# Editing a minibinder against a SpoVT-AbrB domain protein

The target is a SpoVT-AbrB domain-containing protein from unclassified Candidatus Gracilibacteria.

Target sequence: MSKDLNLKIYGLTTVGAKGQVIIPKELRNDLNVKVGVEFKVFLVEKVAFGILEKNKIKKPKSILELENYGDINIGTKFQFVIPSNIRKKLNINPGDSLIVIGKGGKGIGFIKNDKIEYLLDFIKKQTM

Starting binder sequence: SSSLLIWIDYMPTPLELILLVMALRLIQVRQIVKKNPKFDEKFFKEKKKEFEAIFEESDNKSPEESIAEMNNLYDRIKALQ

Structure prediction before any mutation:
């Protein structure tokens, strides 16, 4: 049995020379991401970061617990520069591959490919 | 508390968790195939079908069992390197 999902993996994106990433085409279509839209940036589990569209943040109670690292805008090639403090904390460097996760019409998560076993372990724990 | 669960703002269903595991393991298998000339696209497609078969049977098993089967399949593939 298959069901429409709010949480989906969209593949890998590569960090560019300026610390930038491009939002995958399928994901930007699924979430209707527009050029110039503002997102808030959050550190997630100290292994990943996420971005949430500012206009779609409607229930801030749980989101207020997330450590906010400011705002970014989506560029004309659907790119943004990862904040330098995030890149330092997560050891994100040009050439690194990030796994891209879409969330429920408003949010995008990014985790380094070499942290995939941490994510798998987290998922396993959610089923116990 | 988990900031990942806070960020997604709902509890993923067991089916979503199983699909996430499958997608992540297939990313890893693709990397194995790319890096090891012993394996080709036919091998990848065969393994993908094995993962999909585990997923198709997941309604008849606990989420823990389905995830364990996918992890075991990945471990066997990794051991072939």
């Amino acid at each position: 049995m298959s069901k429409d999902l709010n949480l989906k993996i969209y593949g890998l994106t590569t960090v560019g020379a300026k610390g930038q990433v491009i939002i995958p085409k399928e994901l930007r279509n699924d979430l209707n991401v527009k050029v110039g839209v503002e997102f808030k940036v959050f550190l997630v589990e100290k292994v990943a970061f996420g971005i949430l569209e500012k206009n779609k943040i409607k229930k801030p109670k749980s989101i207020l617990e997330l450590e906010n690292y400011g705002d970014i805008n989506i560029g004309t090639k659907f790119q943004f520069v990862i904040p330098s403090n995030i890149r330092k904390k997560l050891n994100i460097n040009p050439g690194d591959s990030l796994i891209v996760i879409g969330k429920g019409g408003k949010g995008i998560g990014f985790i380094k490919n070499d942290k995939i076993e941490y994510l798998l372990d987290f998922i396993k724990k959610q089923t116990m | 508390s988990s900031s990942l669960l806070i960020w997604i703002d709902y509890m993923p269903t067991p089916l979503e968790l199983i699909l996430l595991v499958m997608a992540l393991r297939l990313i890893q298998v693709r990397q194995i195939v790319k890096k090891n000339p012993k394996f080709d696209e036919k091998f990848f497609k065969e393994k993908k079908k094995e993962f999909e078969a585990i997923f198709e049977e997941s309604d008849n098993k606990s989420p823990e069992e389905s995830i364990a089967e996918m992890n075991n399949l990945y471990d066997r593939i990794k051991a072939l390197q």

All structures and binding outcomes here are computed predictions, not laboratory measurements.

## Step 1: Leu15Arg

Leu15, in the binder's second helix, only grazes the target's Met1 and Lys3. The modeled complex suggests that Leu15Arg loosens binding relative to the parent sequence, the best design so far and here the starting one. The variant cannot be placed reliably, perhaps because arginine brings positive charge close to that lysine.

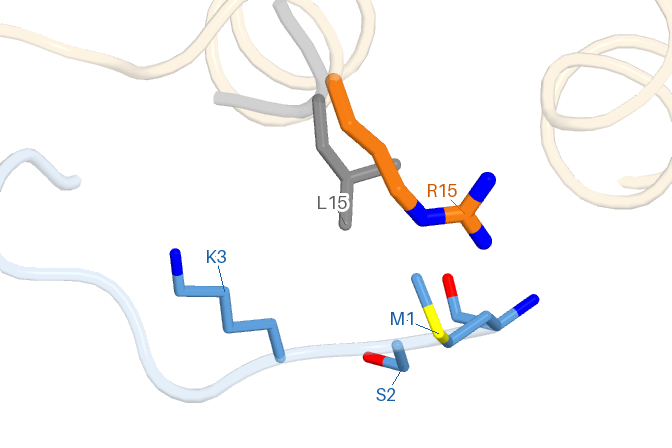
Leu15Arg near target Met1 and Lys3, with the old side chain gray, the new one orange and target residues blue. The close-ups each come from a single predicted structure, whose polar contacts are dashed; the text follows the consensus of the predictions, so the two can differ.

## Step 2: Leu4Arg/Leu24Lys/Glu64Lys

In the binder, Leu4 (first helix) rests on target Val44 and Phe122, and Glu64 (fourth helix) on target Thr127. Leu24 (second helix) nestles among target Ile9, Ile99, Ile116, Leu119 and Leu120. This variant is predicted to perform worse than the parent sequence. Its placement is uncertain. Burying charge in two hydrophobic patches is a plausible cause, though the edits cannot be separated.

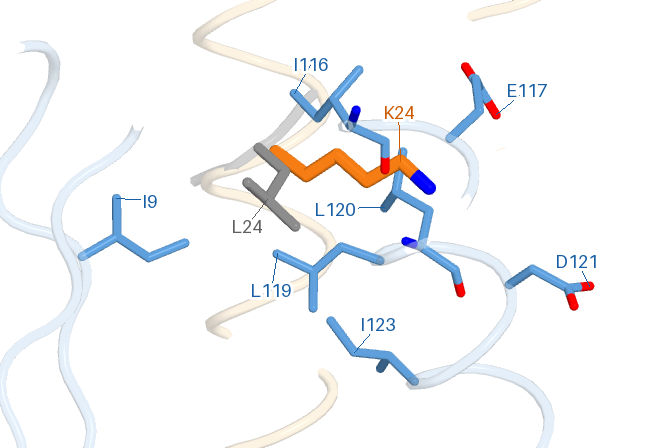
Leu24Lys among target Ile9, Ile116, Leu119 and Leu120.

## Step 3: Asp9Asn

The binder's loop residue Asp9 brushes target Ser62, Lys103 and Lys106. Given Asp9Asn, the variant is expected to fall short of the parent sequence in binding. Asn9 finds no lasting partner, and the binder moves, losing its Leu5 contact with target Phe122 while gaining others elsewhere. A negative charge near two lysines may help even without close contact.

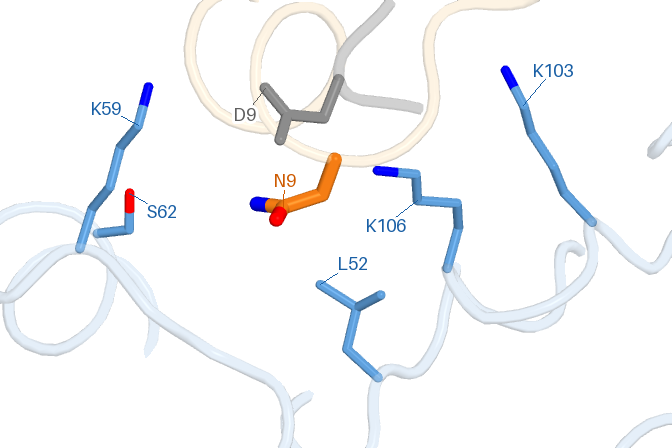
Asp9Asn near target Ser62, Lys103 and Lys106.

## Step 4: Leu20Tyr

Leu20, in the binder's second helix, lies against target Leu7, Ile9 and Ile123. Modeling suggests that Leu20Tyr greatly loosens binding compared with the parent sequence. No dependable arrangement emerges. This aliphatic patch probably accommodates a long ring with a polar hydroxyl poorly.

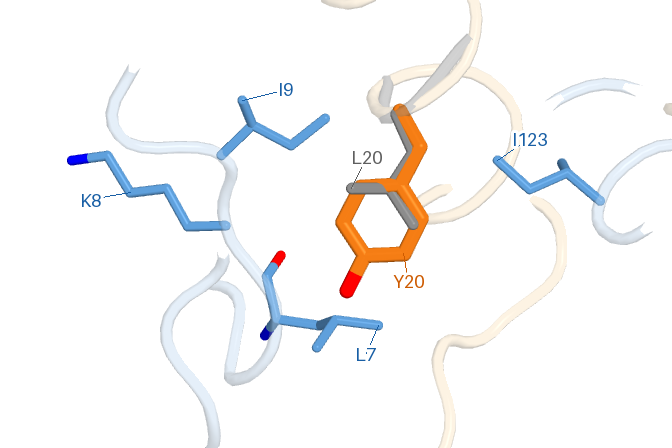
Leu20Tyr beside target Leu7, Ile9 and Ile123.

## Step 5: Glu16His

On the same binder helix, Glu16 touches target Leu5 and hydrogen-bonds to the backbone of target Asn6. The Glu16His variant is predicted to perform far worse than the parent sequence. Its position on the target is unresolved. Histidine lacks glutamate's reach and negative charge, either of which may matter here.

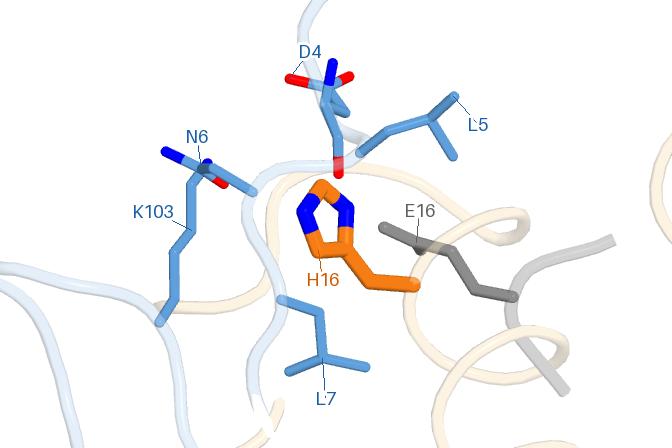
Glu16His near target Leu5, Asn6 and Lys103.

## Step 6: Leu4Lys

Besides covering target Val44 and Phe122, the binder's Leu4 makes a backbone hydrogen bond to target Glu45. With Leu4Lys, binding is expected to fall short of the parent sequence. The binder repositions, leaving Lys4 only skimming target Glu65. This edit stands alone, so it supports the inference from step 2 that position 4 prefers a hydrophobic side chain to a positive one.

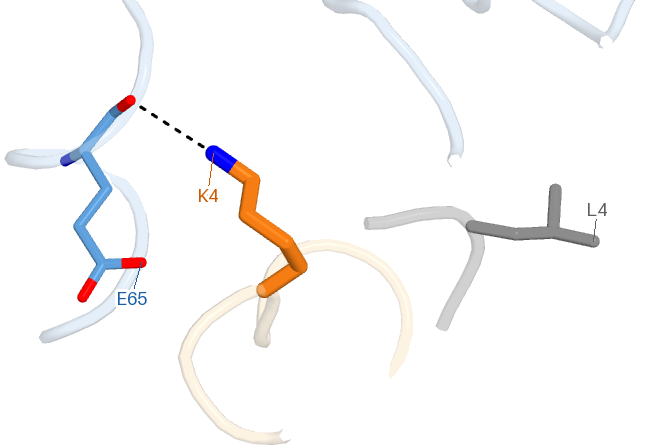
Leu4Lys near target Glu65.

## Step 7: Tyr10Trp

Tyr10, in the loop after the binder's first helix, leans on target Asn6 and hydrogen-bonds to the backbone of target Leu7. The model suggests that Tyr10Trp weakens binding relative to the parent sequence. It offers no trustworthy complex. Tryptophan is still aromatic, but its greater width and missing hydroxyl may spoil the fit.

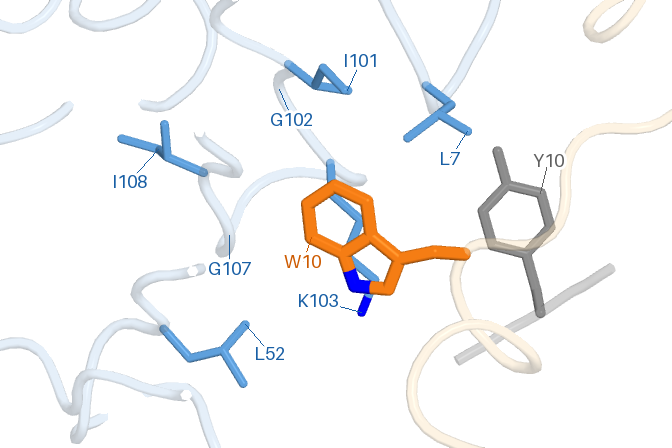
Tyr10Trp near target Leu7, Ile101 and Lys103.

## Step 8: Pro63Tyr

Pro63, at the start of the binder's fourth helix, meets target Thr127. The Pro63Tyr variant is computed to perform far worse than the parent sequence. The binder has no well-defined placement. Proline suits the first turn of a helix, so tyrosine may disturb the local shape as well as crowd the target.

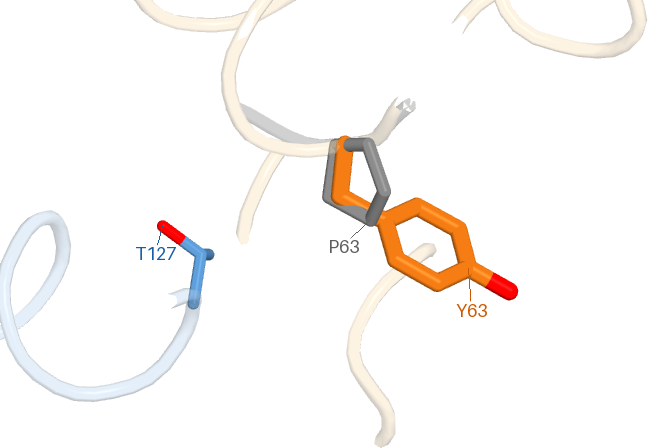
Pro63Tyr beside target Thr127.

## Step 9: Ile27Phe

Ile27, farther along the binder's second helix, contacts only target Leu12. Given Ile27Phe, the variant is expected to surpass the parent sequence in binding, and it becomes the new parent. Phe27 keeps that contact and reaches target Ile9, Ile99 and Ile116, so the ring likely fills hydrophobic space that isoleucine left open. Elsewhere, the binder's Glu16 gains a salt bridge to target Lys103, and its Trp7 trades target Leu66 for Ile101.

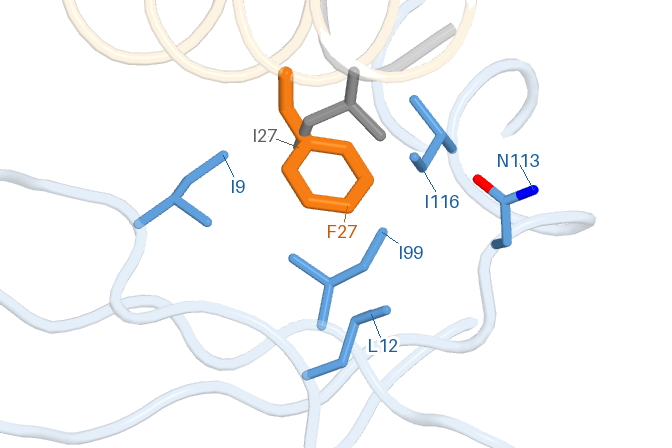
Ile27Phe among target Ile9, Leu12, Ile99 and Ile116.

## Step 10: Ile8Ala/Tyr10Trp/Glu16Ile

In the new parent, binder Ile8 lightly touches target Lys103 and Lys106, and binder Tyr10 grazes the latter. Glu16 holds its salt bridge. The modeling suggests that these edits sharply loosen binding. The resulting complex is too uncertain to read. Isoleucine cannot form the salt bridge, and Tyr10Trp was already unfavorable alone, but each edit's share is unknown.

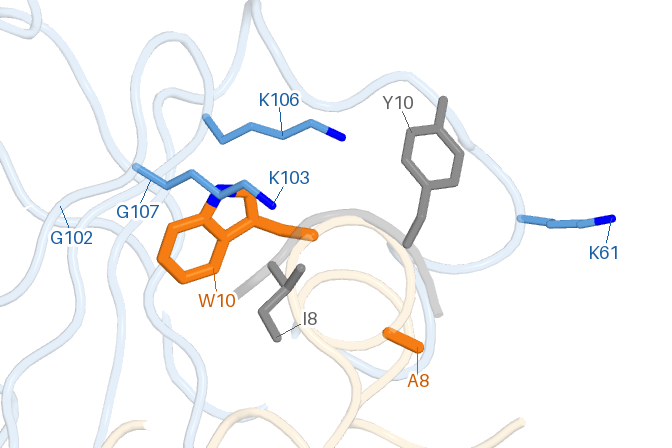
Tyr10Trp and Ile8Ala near target Lys103 and Lys106.

## Step 11: Leu19Tyr

Leu19, in the binder's second helix, sits on target Leu5 and Leu7. The Leu19Tyr variant is predicted to perform worse than the parent sequence. Tyr19 contacts target Leu5 and Ile9, while binder Ser3 loses a hydrogen bond to the target's Leu43 backbone and binder Trp7 leaves target Ile108. The larger ring may find room at the expense of distant contacts.

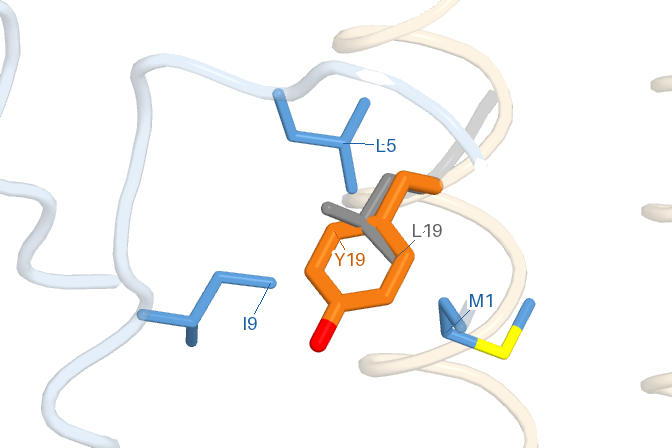
Leu19Tyr beside target Leu5 and Ile9.

## Step 12: Glu56Pro

Glu56, in the binder's third helix, touches target Met1. With Glu56Pro, binding is expected to fall far short of the parent sequence. The model cannot settle on a placement. One peripheral contact hardly explains this; more likely, proline disrupts the helix because it cannot donate a backbone hydrogen bond.

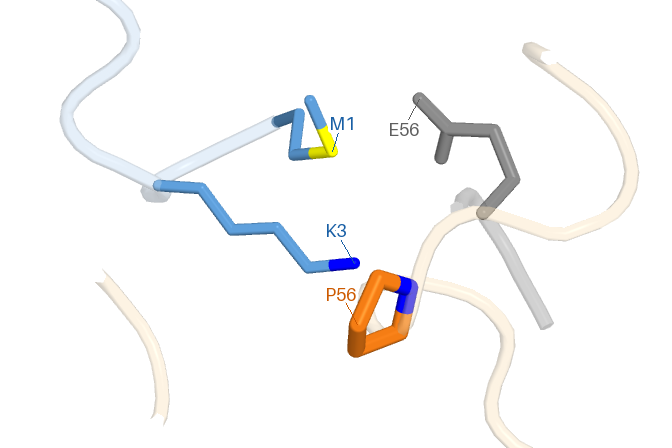
Glu56Pro near target Met1 and Lys3.

## Step 13: Leu24Tyr

The binder's Leu24 now lies against target Ile9, Leu119 and Leu120. The model suggests that Leu24Tyr greatly weakens binding relative to the parent sequence. No credible arrangement appears. Like the lysine in step 2, tyrosine brings extra length and a polar tip to a site that seems to want compact hydrocarbon.

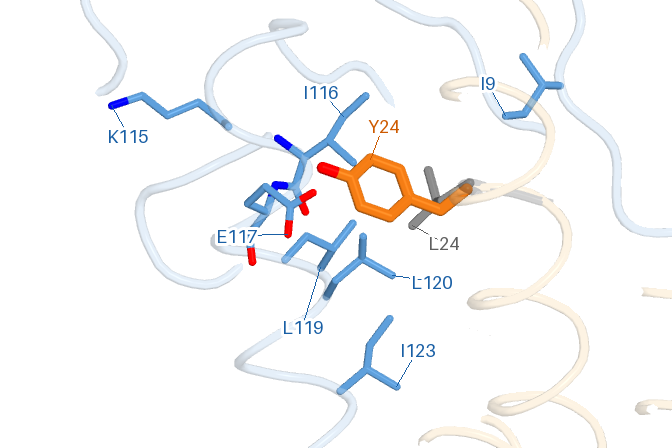
Leu24Tyr among target Ile9, Ile116, Leu119 and Leu120.

## Step 14: Ile6Asn/Val21Ile/Glu64Trp

Ile6, in the binder's first helix, contacts target Phe42, Ser62, Glu65 and Leu66. Binder Val21 meets target Leu120 and Ile123, and binder Glu64 now touches target Met128. This variant is predicted to perform far worse than the parent sequence. Its contacts cannot be assigned reliably. Polar asparagine against a partly hydrophobic surface is one suspect, but the added bulk at the other two positions could also be responsible.

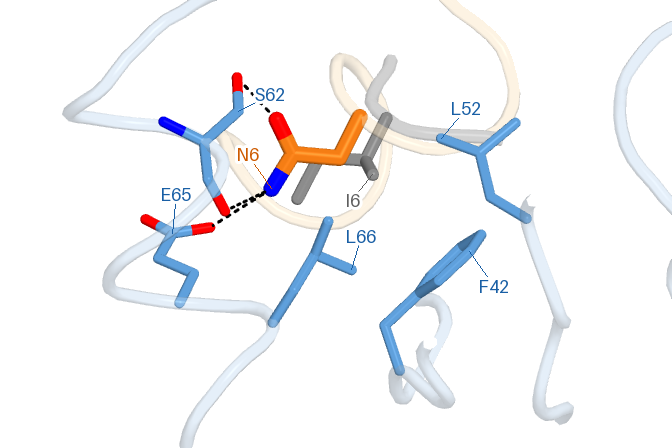
Ile6Asn near target Phe42, Ser62, Glu65 and Leu66.

## Step 15: Met11Tyr/Glu16Thr/Ile67Val

The binder's loop residue Met11 has no consistent partner, its Glu16 pairs with target Lys103, and its Ile67 (fourth helix) rests on target Thr127. Given these edits, the variant is expected to fall far short of the parent sequence in binding. Its placement remains doubtful. Losing glutamate again coincides with a large setback, although only step 5 isolates that position.

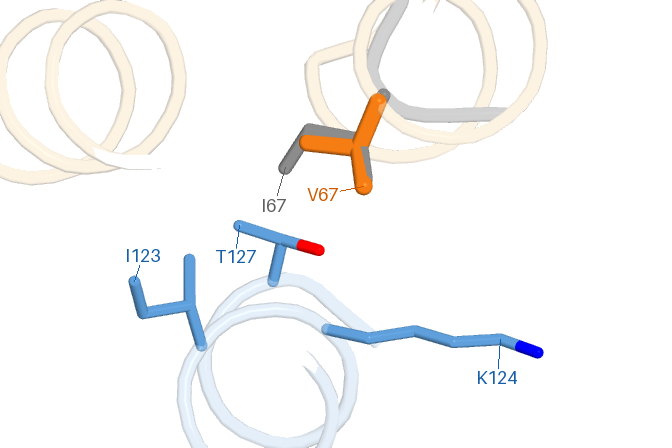
Ile67Val near target Ile123, Lys124 and Thr127.

## Step 16: Leu4Phe/Leu17Phe/Glu64Gln

In the binder, Leu4 covers target Val44 and Phe122, Leu17 (second helix) touches only target Ile123, and Glu64 meets target Met128. The modeled complex suggests that these edits greatly tighten binding, and all three join the parent sequence.

The binder settles differently. Phe4 contacts target Glu45, Leu119, Phe122 and Ile123, with a backbone hydrogen bond to Glu45. Phe17 spreads across target Leu120, Ile123, Lys124, Thr127 and Met128, while Gln64 retains its predecessor's contact. Binder Ser3 gains hydrogen bonds to target Glu45, but the Glu16 salt bridge disappears. Broader coverage of the target's C-terminal helix by two rings is a plausible explanation, though no single edit can be credited.

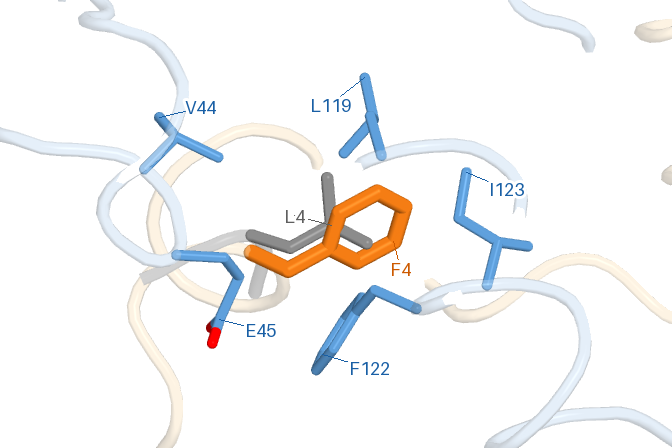
Leu4Phe beside target Val44, Glu45, Leu119, Phe122 and Ile123.

## Step 17: Phe17Gln/Leu19Tyr/Gln28His

Along the binder's second helix, Phe17 holds its broad patch, Leu19 now lacks a regular partner, and Gln28 just reaches target Asn113. This variant is predicted to perform far worse than the parent sequence. Gln17 retains only target Ile123 and Thr127, Tyr19 meets target Leu5 and Leu7, and His28 meets target Ile116. The binder also shifts, drawing Phe4 away from target Phe122 and Ile123. Reduced hydrophobic coverage probably outweighs the new contacts, but Leu19Tyr was unfavorable earlier too, so the loss cannot be pinned on position 17.

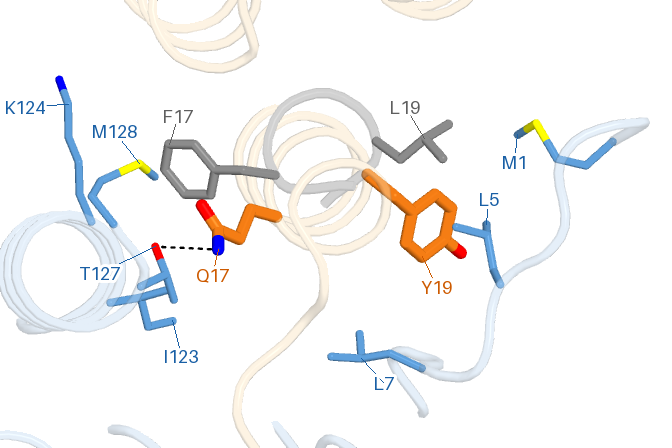
Phe17Gln and Leu19Tyr near target Leu5, Leu7, Ile123 and Thr127.

## The resulting design

The best design comes from step 16 and carries Leu4Phe/Leu17Phe/Ile27Phe/Glu64Gln. It is predicted to bind far better than the starting binder, with a confidently modeled interface.

Final binder sequence: SSSFLIWIDYMPTPLEFILLVMALRLFQVRQIVKKNPKFDEKFFKEKKKEFEAIFEESDNKSPQESIAEMNNLYDRIKALQ

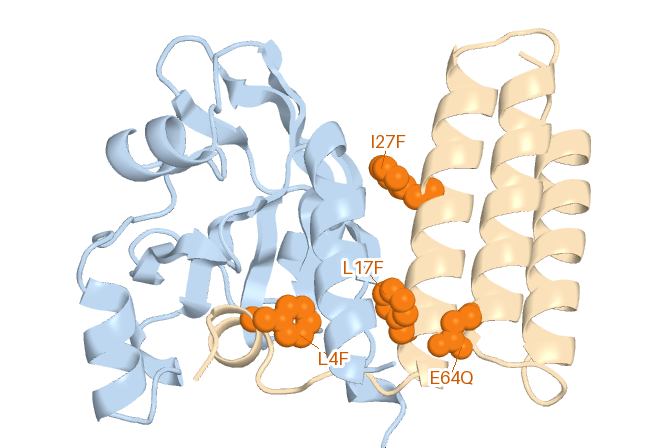
The whole final complex, with the target pale blue, the binder pale orange and the changed side chains as orange spheres.

## What this target wants from a binder

The predictions favor phenylalanine where hydrophobic surface is left uncovered. The clearest case is binder position 27, against target Ile9, Leu12 and Ile99. Binder Phe4 and Phe17, on the target's C-terminal helix, are supported only as part of a combination with Gln64.

They also favor keeping leucine at binder positions 20 and 24, against target Leu7 and Ile116/Leu120 respectively. Binder Trp7, never edited, lies on the target strands around Phe42, Ile101 and Ile108, while binder Pro63, Gln64 and Ile67 gather around target Met128. Polar anchors come from binder Ser3, hydrogen-bonded to target Glu45, and binder Arg25, salt-bridged to target Glu117. Binder Asp9 and Glu16 appear worth retaining, although their final contacts do not show why.

In the binder, the predictions disfavor positive charge at positions 4 and 15, tryptophan at 10, proline in the helix at 56, and tyrosine at 19, 20, 24 and 63. Aromatic bulk seems to help only where the target has room and a nonpolar surface to meet it.